How can a binder cover greasy side chains when acids and arginines lie right beside them? Burying a nonpolar surface is generally favorable, but taking water away from a charged group is costly unless a polar partner replaces it. That is the problem posed by this site on a bacterial polymerase nucleotidyl transferase domain-containing protein.

The target sequence, which may be one domain of the protein, is: MTDRLTIDREALAAFCRSNGIRKLSLFGSALRDDFGPESDVDVLVEFEEGVRPSLLTLAGLEARLRPFFGGRRVDLGRPEDLHPALADRIMRSAERQYERA

The binder is a nanobody (VHH), and it starts as: QVQLVESGGGLVQAGGSLRLSCTASGRSVSDFNMAWFRQAPGKERDRVSAIFSDGGVTWYHDSVKGRFTISRDNAKNTVYLQMNSLKPEDTAVYYCAATRSYFMYRERRYRYWGQGTQVTVSS

Here is the predicted structure of the unmutated complex.
């Protein structure tokens, strides 16, 4: 039985372009073999230069991303929001789902 | 769903030691990034230490580094904070918190909190 995500890449790309997202990556449990139906999806976003979303905007994006991940809860943040003790490890292991050409 | 209960607080003289415990029920502590916070009267809540589910990596605020040690015992479903060389400025209510988030700037992402345990360090 697979717990892997199936992602509509074209819809995700359109979403990212519309919201000023330059790069979107998955990390955490979504990349591990123990990813299950109850797992949250950890999402790392990098915004286009000059885009500085508010906390309210980030919460809105987090909610609007759920349909792309089977309705699962999404924990969304930027690289600068990562805990410093883990940032380098997470950035090296994150798997890109979208990046602006 | 996870419930967290802290214990081990109390009154101790400066230079002394205490060990705080945070026992979880409902889910394993290893499923979460666990942290200790503290709040002194009239002050904002400060992050003290954390232990992450990913590899058991630990973090310490500079004010406690070298004096406090966080650890996890999965068999007892408990996270500990060993506090050595205590100072009066360590006086606070200490809270255990749990989250699945890896983003440090969002205290409200800590979904589960204990009720707190008082630590008082006398001069």
């Amino acid at each position: 039985m697979t717990d892997r995500l199936t992602i509509d890449r074209e819809a995700l790309a359109a979403f990212c372009r519309s919201n000023g997202i330059r790069k979107l990556s998955l990390f955490g449990s979504a990349l591990r073999d123990d990813f299950g139906p109850e797992s949250d999806v950890d999402v790392l976003v990098e915004f286009e230069e000059g885009v500085r979303p508010s906390l309210l905007t980030l919460a809105g994006l987090e909610a609007r991303l759920r349909p792309f991940f089977g309705g699962r809860r999404v924990d969304l943040g930027r690289p600068e929001d990562l805990h410093p003790a883990l940032a380098d490890r997470i950035m090296r292991s994150a798997e890109r789902q979208y990046e602006r050409a | 769903q996870v419930q967290l209960v802290e214990s081990g607080g109390g009154l101790v003289q400066a230079g002394g030691s205490l060990r705080l415990s945070c026992t979880a029920s409902g889910r394993s502590v290893s499923d979460f990034n666990m942290a200790w916070f503290r709040q002194a009267p009239g002050k904002e809540r400060d992050r003290v230490s954390a232990i992450f589910s990913d590899g058991g990596v630990t973090w310490y605020h500079d004010s406690v580094k070298g004096r406090f040690t966080i650890s996890r015992d999965n068999a007892k479903n408990t996270v500990y904070l060993q506090m050595n060389s205590l100072k009066p400025e360590d006086t606070a209510v200490y809270y255990c918190a749990a989250t699945r988030s890896y983003f440090m700037y969002r205290e409200r992402r800590y979904r589960y909190w204990g009720q707190g345990t008082q630590v008082t360090v006398s001069s």

All structures and effects on binding here are computed estimates, untested by experiment. Residues are numbered sequentially along each chain, without an antibody numbering scheme. The nanobody meets the site with its CDR2 and CDR3 loops. Each mutant is made from, and compared with, the best design so far, called the working design.

## Histidine at 111

What does R111H do in the nanobody's CDR3?

The mutant ranks about the same, so the working design stays. Arg111 rests against target Arg73, putting like charges together, whereas His111 has no lasting contact. Binder Phe52 also reaches target Ala85. Relief from repulsion may offset the lost packing, or the position may simply matter little.

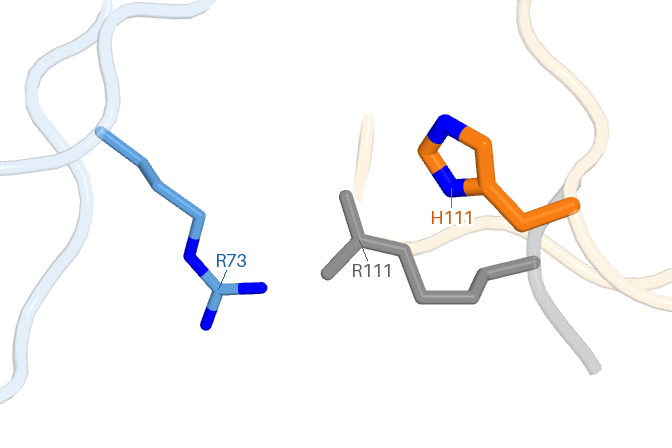
R111H beside target Arg73, with the old side chain gray, the new one orange and the target residue blue. Only one of the repeated predictions is pictured each time, with dashes for its possible hydrogen bonds; the text goes by what most predictions agree on, which may be fewer bonds.

## Positions 59, 104 and 109

What happens when W59N, M104Q and R109V come together?

The ranking hardly moves, and they are not kept. Asn59 still touches target His83 but leaves Ala85. Gln104 loses methionine's backbone hydrogen bond to target Asp81 and its packing against His83. Val109 only grazes target Asp75, where arginine forms salt bridges to Glu62 and Asp75 and bonds to the Leu76 backbone. New contacts from binder Val57 and Thr58 to target His83 may partly compensate.

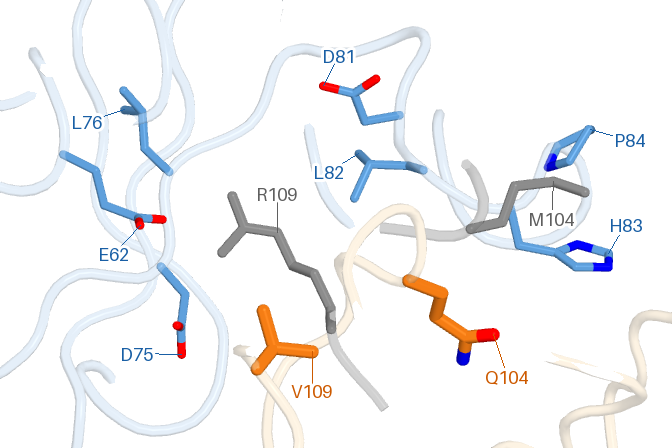
R109V and M104Q near target Glu62, Asp75, Asp81 and His83.

## Positions 101, 103 and 111

How does the combination of S101L, F103Y and R111H fare?

It ranks far worse, and the nanobody cannot be placed reliably. In the working design, Ser101 hydrogen-bonds to target Asp75, while Phe103 nestles among target Phe27, Leu44, Asp75, Leu76, Gly77, Asp81 and Leu82. Since R111H alone changes little, suspicion falls on the other two mutations, without separating them.

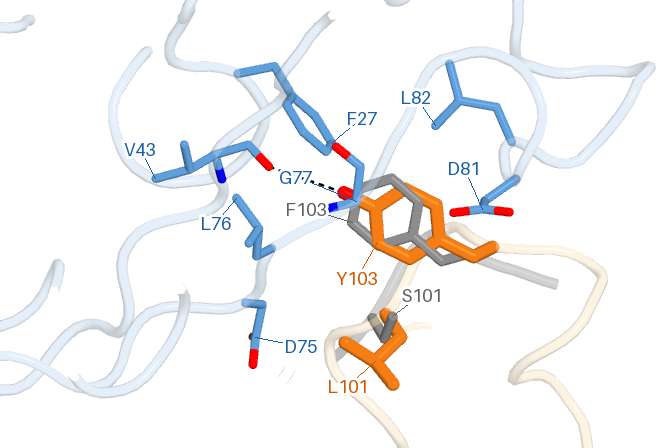
F103Y and S101L among target Phe27, Asp75, Leu76 and Leu82.

## Valine at 103

What comes of F103V on its own?

The modelled interaction gets weaker. Valine is nonpolar but probably too short to fill the pocket that holds the phenyl ring. With no dependable pose for the mutant, that remains an inference.

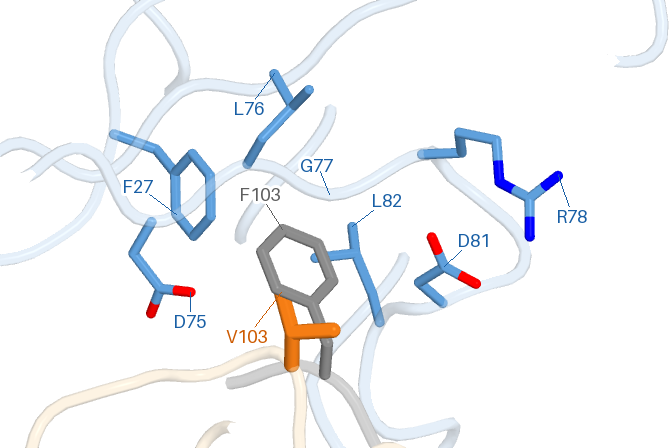
F103V with target Phe27, Gly77, Asp81 and Leu82.

## Histidine at 103

And what of F103H, which offers a different ring?

This mutant ranks far worse, again without a trustworthy pose. Histidine is smaller than phenylalanine and carries polar nitrogens, which may find no hydrogen-bond partners against target Phe27, Leu44 and Leu82.

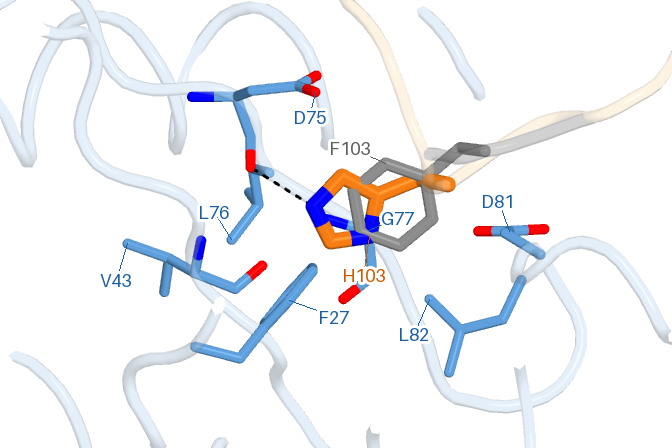
F103H with target Phe27, Val43, Asp75 and Leu82.

## Isoleucine at 103

Where does F103I land?

It ranks worse. Ile103 keeps target Phe27, Asp75, Leu76 and Gly77 but no longer reaches Leu44, Asp81 or Leu82. New salt bridges, from binder Arg100 to target Asp34 and binder Arg111 to target Asp40, apparently cannot make up for a partly filled pocket.

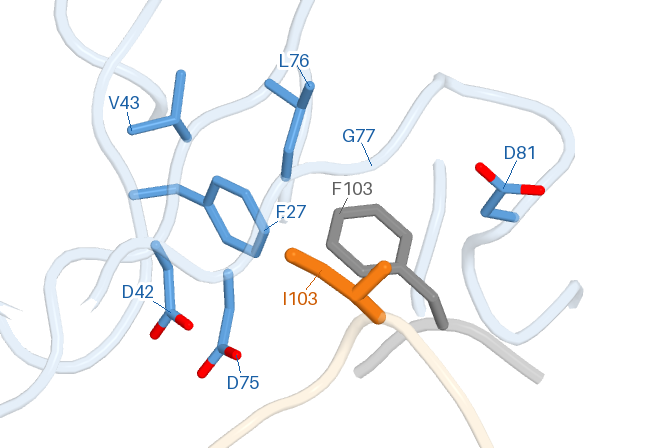
F103I with target Phe27, Asp75, Leu76 and Gly77.

## Threonine at 104

What does M104T do, one residue further along CDR3?

The modelled interaction gets stronger, and this becomes the working design. Thr104 gives up methionine's contact with target His83 but retains the backbone hydrogen bond to Asp81. Binder Tyr105 now also bonds to that aspartate, backbone to backbone, and binder Arg111 is no longer close to target Arg73. Threonine's branched side chain may favor a loop shape that pairs better with the target's main chain.

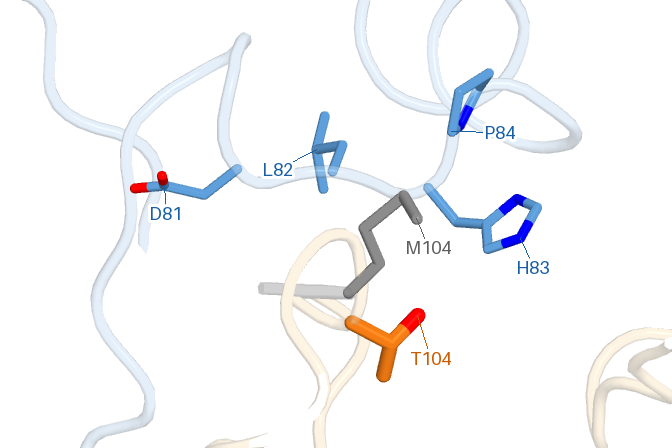
M104T beside target Asp81, Leu82, His83 and Pro84.

## Positions 52, 57 and 100

How do F52P, V57P and R100Y perform together?

The mutant ranks worse. In CDR2, Pro52 keeps target Leu86 but loses His83, and Pro57 leaves Leu86 to merely brush Ala85 and Arg89. In CDR3, Tyr100 lacks arginine's salt bridge to target Asp40. Lost packing, lost charge pairing and proline's backbone constraints could each contribute.

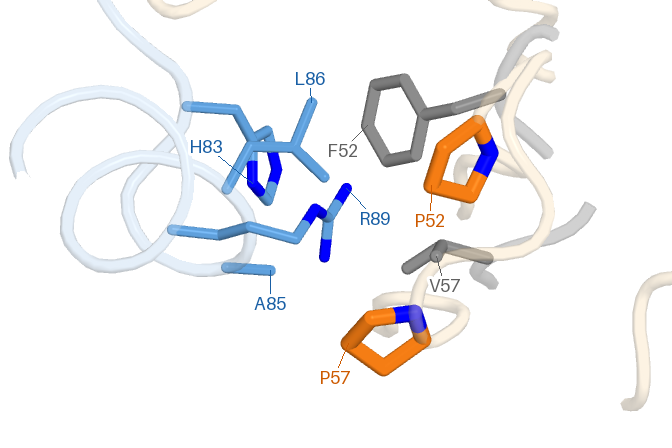
F52P and V57P near target His83, Ala85, Leu86 and Arg89.

## Valine at 102

What is the effect of Y102V in CDR3?

The modelled interaction gets much weaker. Val102 still touches target Phe27, Leu86 and Ile90, and trades contact with Asp42 for a backbone bond to His83. Binder Tyr105, however, loses its backbone bond to target Asp81 and its contact with Pro84. A large ring at 102 may help seat the rest of the loop.

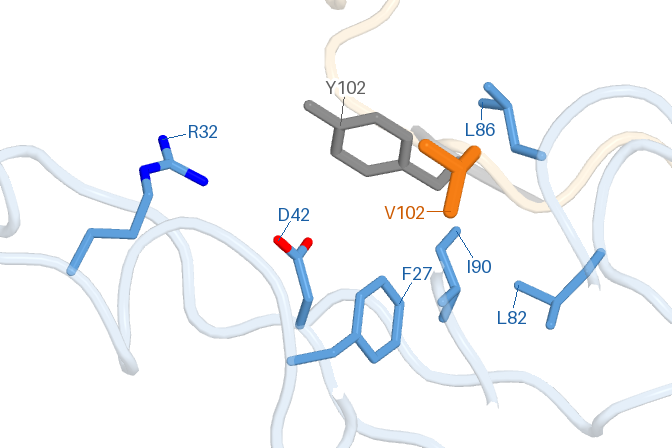
Y102V among target Phe27, Asp42, Leu86 and Ile90.

## Positions 57, 102 and 109

What follows from V57T, Y102W and R109S?

The mutant ranks better, and all three enter the working design. Thr57 preserves valine's packing against target Leu86 and adds a hydrogen bond to Arg89. Trp102 lies against target Phe27 and Leu86, giving up Asp42 and Ile90 while gaining a backbone hydrogen bond to Asp75. Ser109 drops arginine's links to target Asp75 and Leu76, but binder Arg106 takes over the bond to the Leu76 backbone. This mutant alone cannot show which mutation is responsible.

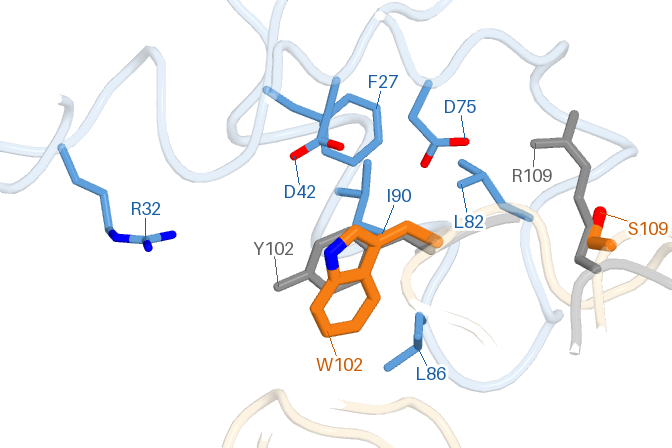
Y102W and R109S with target Phe27, Asp42, Asp75 and Leu86.

## Positions 52, 101 and 105

How do the chemically modest swaps F52Y, S101T and Y105F turn out?

Together they rank far worse. Tyr52 touches the same target residues as phenylalanine. Thr101 hydrogen-bonds to target Asp42 instead of Asp75, and binder Trp102 also loses its bond to Asp75. Phe105 stays against target Asp81 but loses the backbone bond there, along with His83 and Pro84. Disturbed CDR3 hydrogen bonding is a plausible cause, though no single mutation can be blamed.

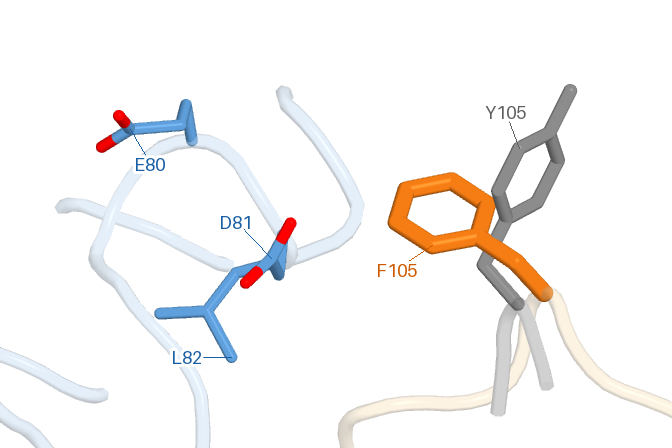
Y105F near target Glu80, Asp81 and Leu82, with the old binder laid onto the new pose.

## Tyrosine at 59

What does W59Y change in CDR2?

It makes the modelled interaction much weaker. Trp59 spans target His83 and Ala85, while the smaller tyrosine reaches only His83. Binder Arg106 also loses its contacts with target Leu76 and Asp81. The broad indole may steady this arrangement, but the earlier mutant containing W59N holds its rank, so the need for tryptophan may depend on context.

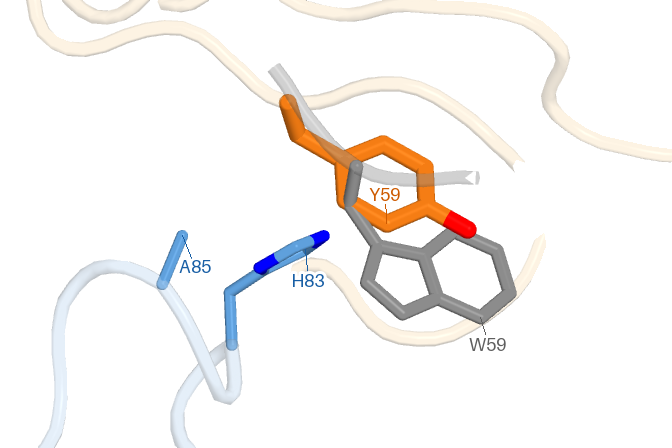
W59Y beside target His83 and Ala85.

## Lysine at 105

How does Y105K in CDR3 compare?

It ranks better and is carried forward. Lys105 keeps the backbone bond and packing with target Asp81 while letting go of His83 and Pro84. A positive charge may suit the neighborhood of target Glu80 and Asp81, although no salt bridge appears. The contacts do not readily explain the gain, since binder Arg106 also loses its bond to target Leu76 and approaches the like-charged Arg78.

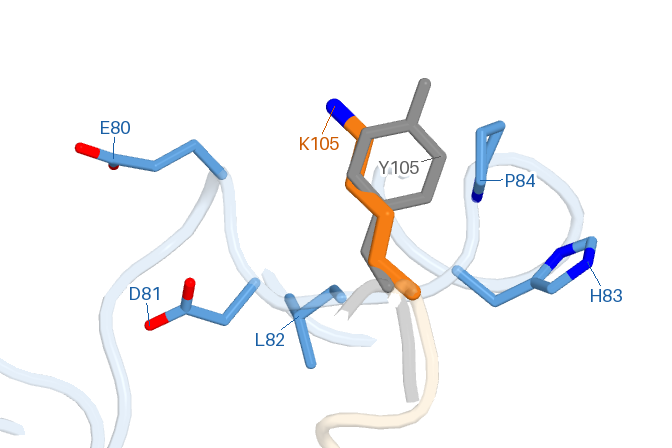
Y105K near target Glu80, Asp81, His83 and Pro84.

## Leucine at 103

What does F103L do to this working design?

The mutant ranks far worse, and its pose shifts. Like isoleucine, Leu103 keeps target Phe27, Asp75, Leu76 and Gly77 but misses Leu44, Asp81 and Leu82. Binder Thr57 comes away from target Leu86 and Arg89, and binder Trp59 from target Ala85. The flat phenyl ring thus seems to help position CDR2 as well.

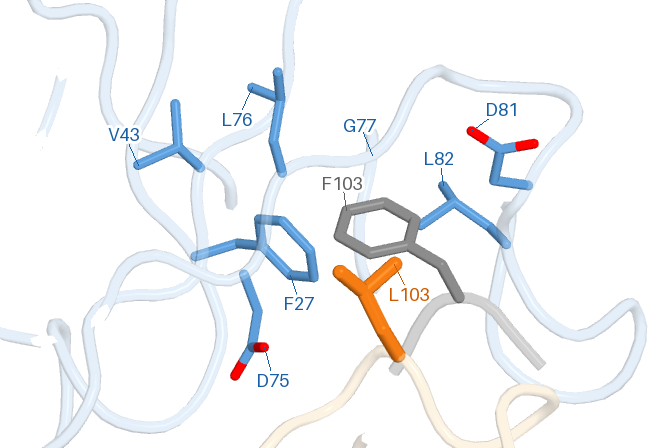
F103L among target Phe27, Leu76, Asp81 and Leu82.

## Arginine at 57

What about T57R in CDR2?

The modelled interaction becomes far weaker. Threonine's packing against target Leu86 and hydrogen bond to Arg89 give way to a positive charge beside that arginine, making repulsion a likely contributor. Binder Arg100 also loses its salt bridge to target Asp40.

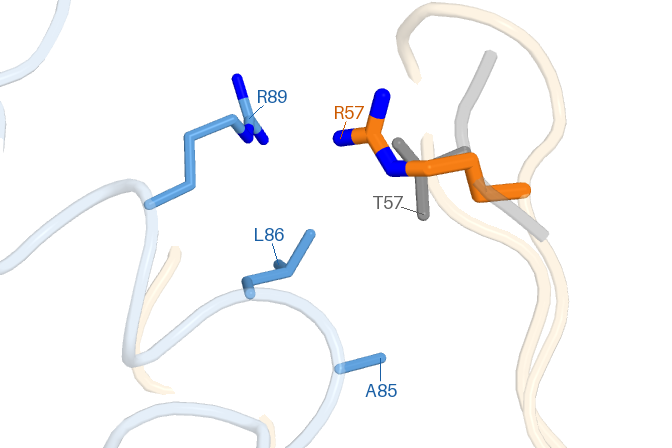
T57R beside target Ala85, Leu86 and Arg89.

## Tyrosine at 102

What happens when W102Y restores the starting residue?

The result ranks far worse. Tyr102 keeps target Phe27 and Leu86 and adds Ile90, but the backbone bond to Asp75 disappears, as does the one from binder Thr104 to target Asp81. This single mutation shows that tryptophan matters in the working design, perhaps because its bulk aligns the loop for those bonds.

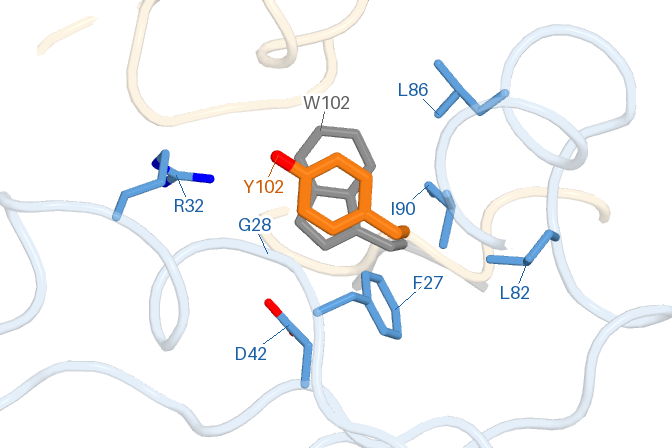
W102Y with target Phe27, Leu82, Leu86 and Ile90.

## Isoleucine at 54

How does the design respond to D54I in CDR2?

It ranks worse. Asp54 forms a salt bridge with target Arg89, whereas Ile54 only leans against it. Nonpolar contact appears to be a poor substitute for an opposite charge here.

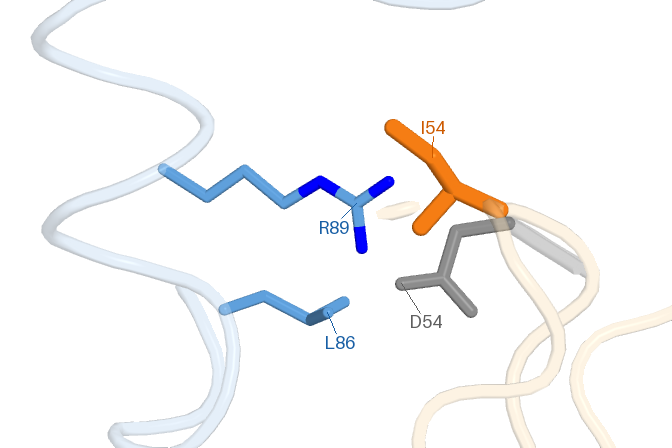
D54I near target Leu86 and Arg89.

## Glycine at 101

What results from S101G in CDR3?

The modelled interaction weakens greatly. Without serine's hydroxyl, the hydrogen bond to target Asp75 is gone, and Gly101 just skims Asp42. Binder Thr57 loses its bond to target Arg89, and binder Arg100 switches from target Asp40 to Asp34. Glycine's flexibility may compound the loss of the anchor.

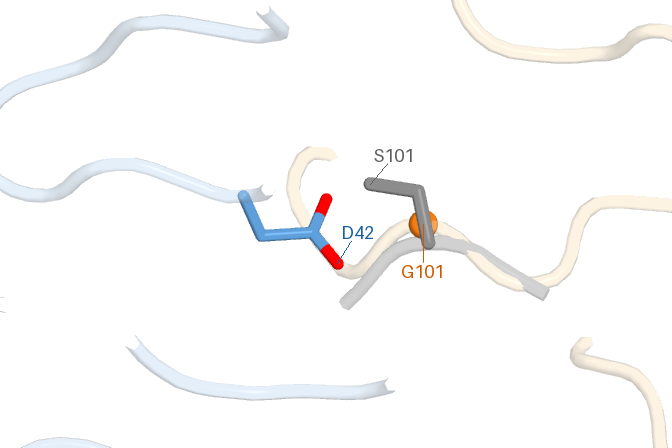
S101G near target Asp42, with the old binder laid onto the new pose.

## What the target wants

Which design comes out on top?

The one carrying V57T, Y102W, M104T, Y105K and R109S ranks far better than the start, and its interface is predicted with confidence: QVQLVESGGGLVQAGGSLRLSCTASGRSVSDFNMAWFRQAPGKERDRVSAIFSDGGTTWYHDSVKGRFTISRDNAKNTVYLQMNSLKPEDTAVYYCAATRSWFTKRERSYRYWGQGTQVTVSS

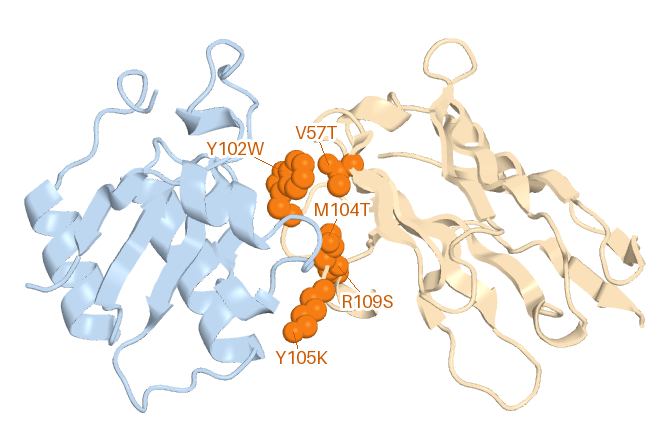
The whole final complex, with the target pale blue, the binder pale orange and side chains that differ from the start as orange spheres.

What do the predictions favor in a binder?

They favor an aromatic pair in CDR3: Phe103 in the pocket lined by target Phe27, Leu44 and Leu82, and Trp102 against target Phe27 and Leu86. Around that pair they prefer polar anchors, with the small Ser101 bonding to target Asp75, and Thr104 and Lys105 pairing their backbones with target Asp81. In CDR2, the favored arrangement sets the rings of Phe52 and Trp59 against target His83, while acidic Asp54 and hydroxyl-bearing Thr57 face target Arg89.

The predictions argue against aliphatic or polar replacements at binder position 103, smaller residues at 102, glycine at 101 and tyrosine at 59. Near target Arg89, they favor keeping the binder's negative charge and avoiding a positive one.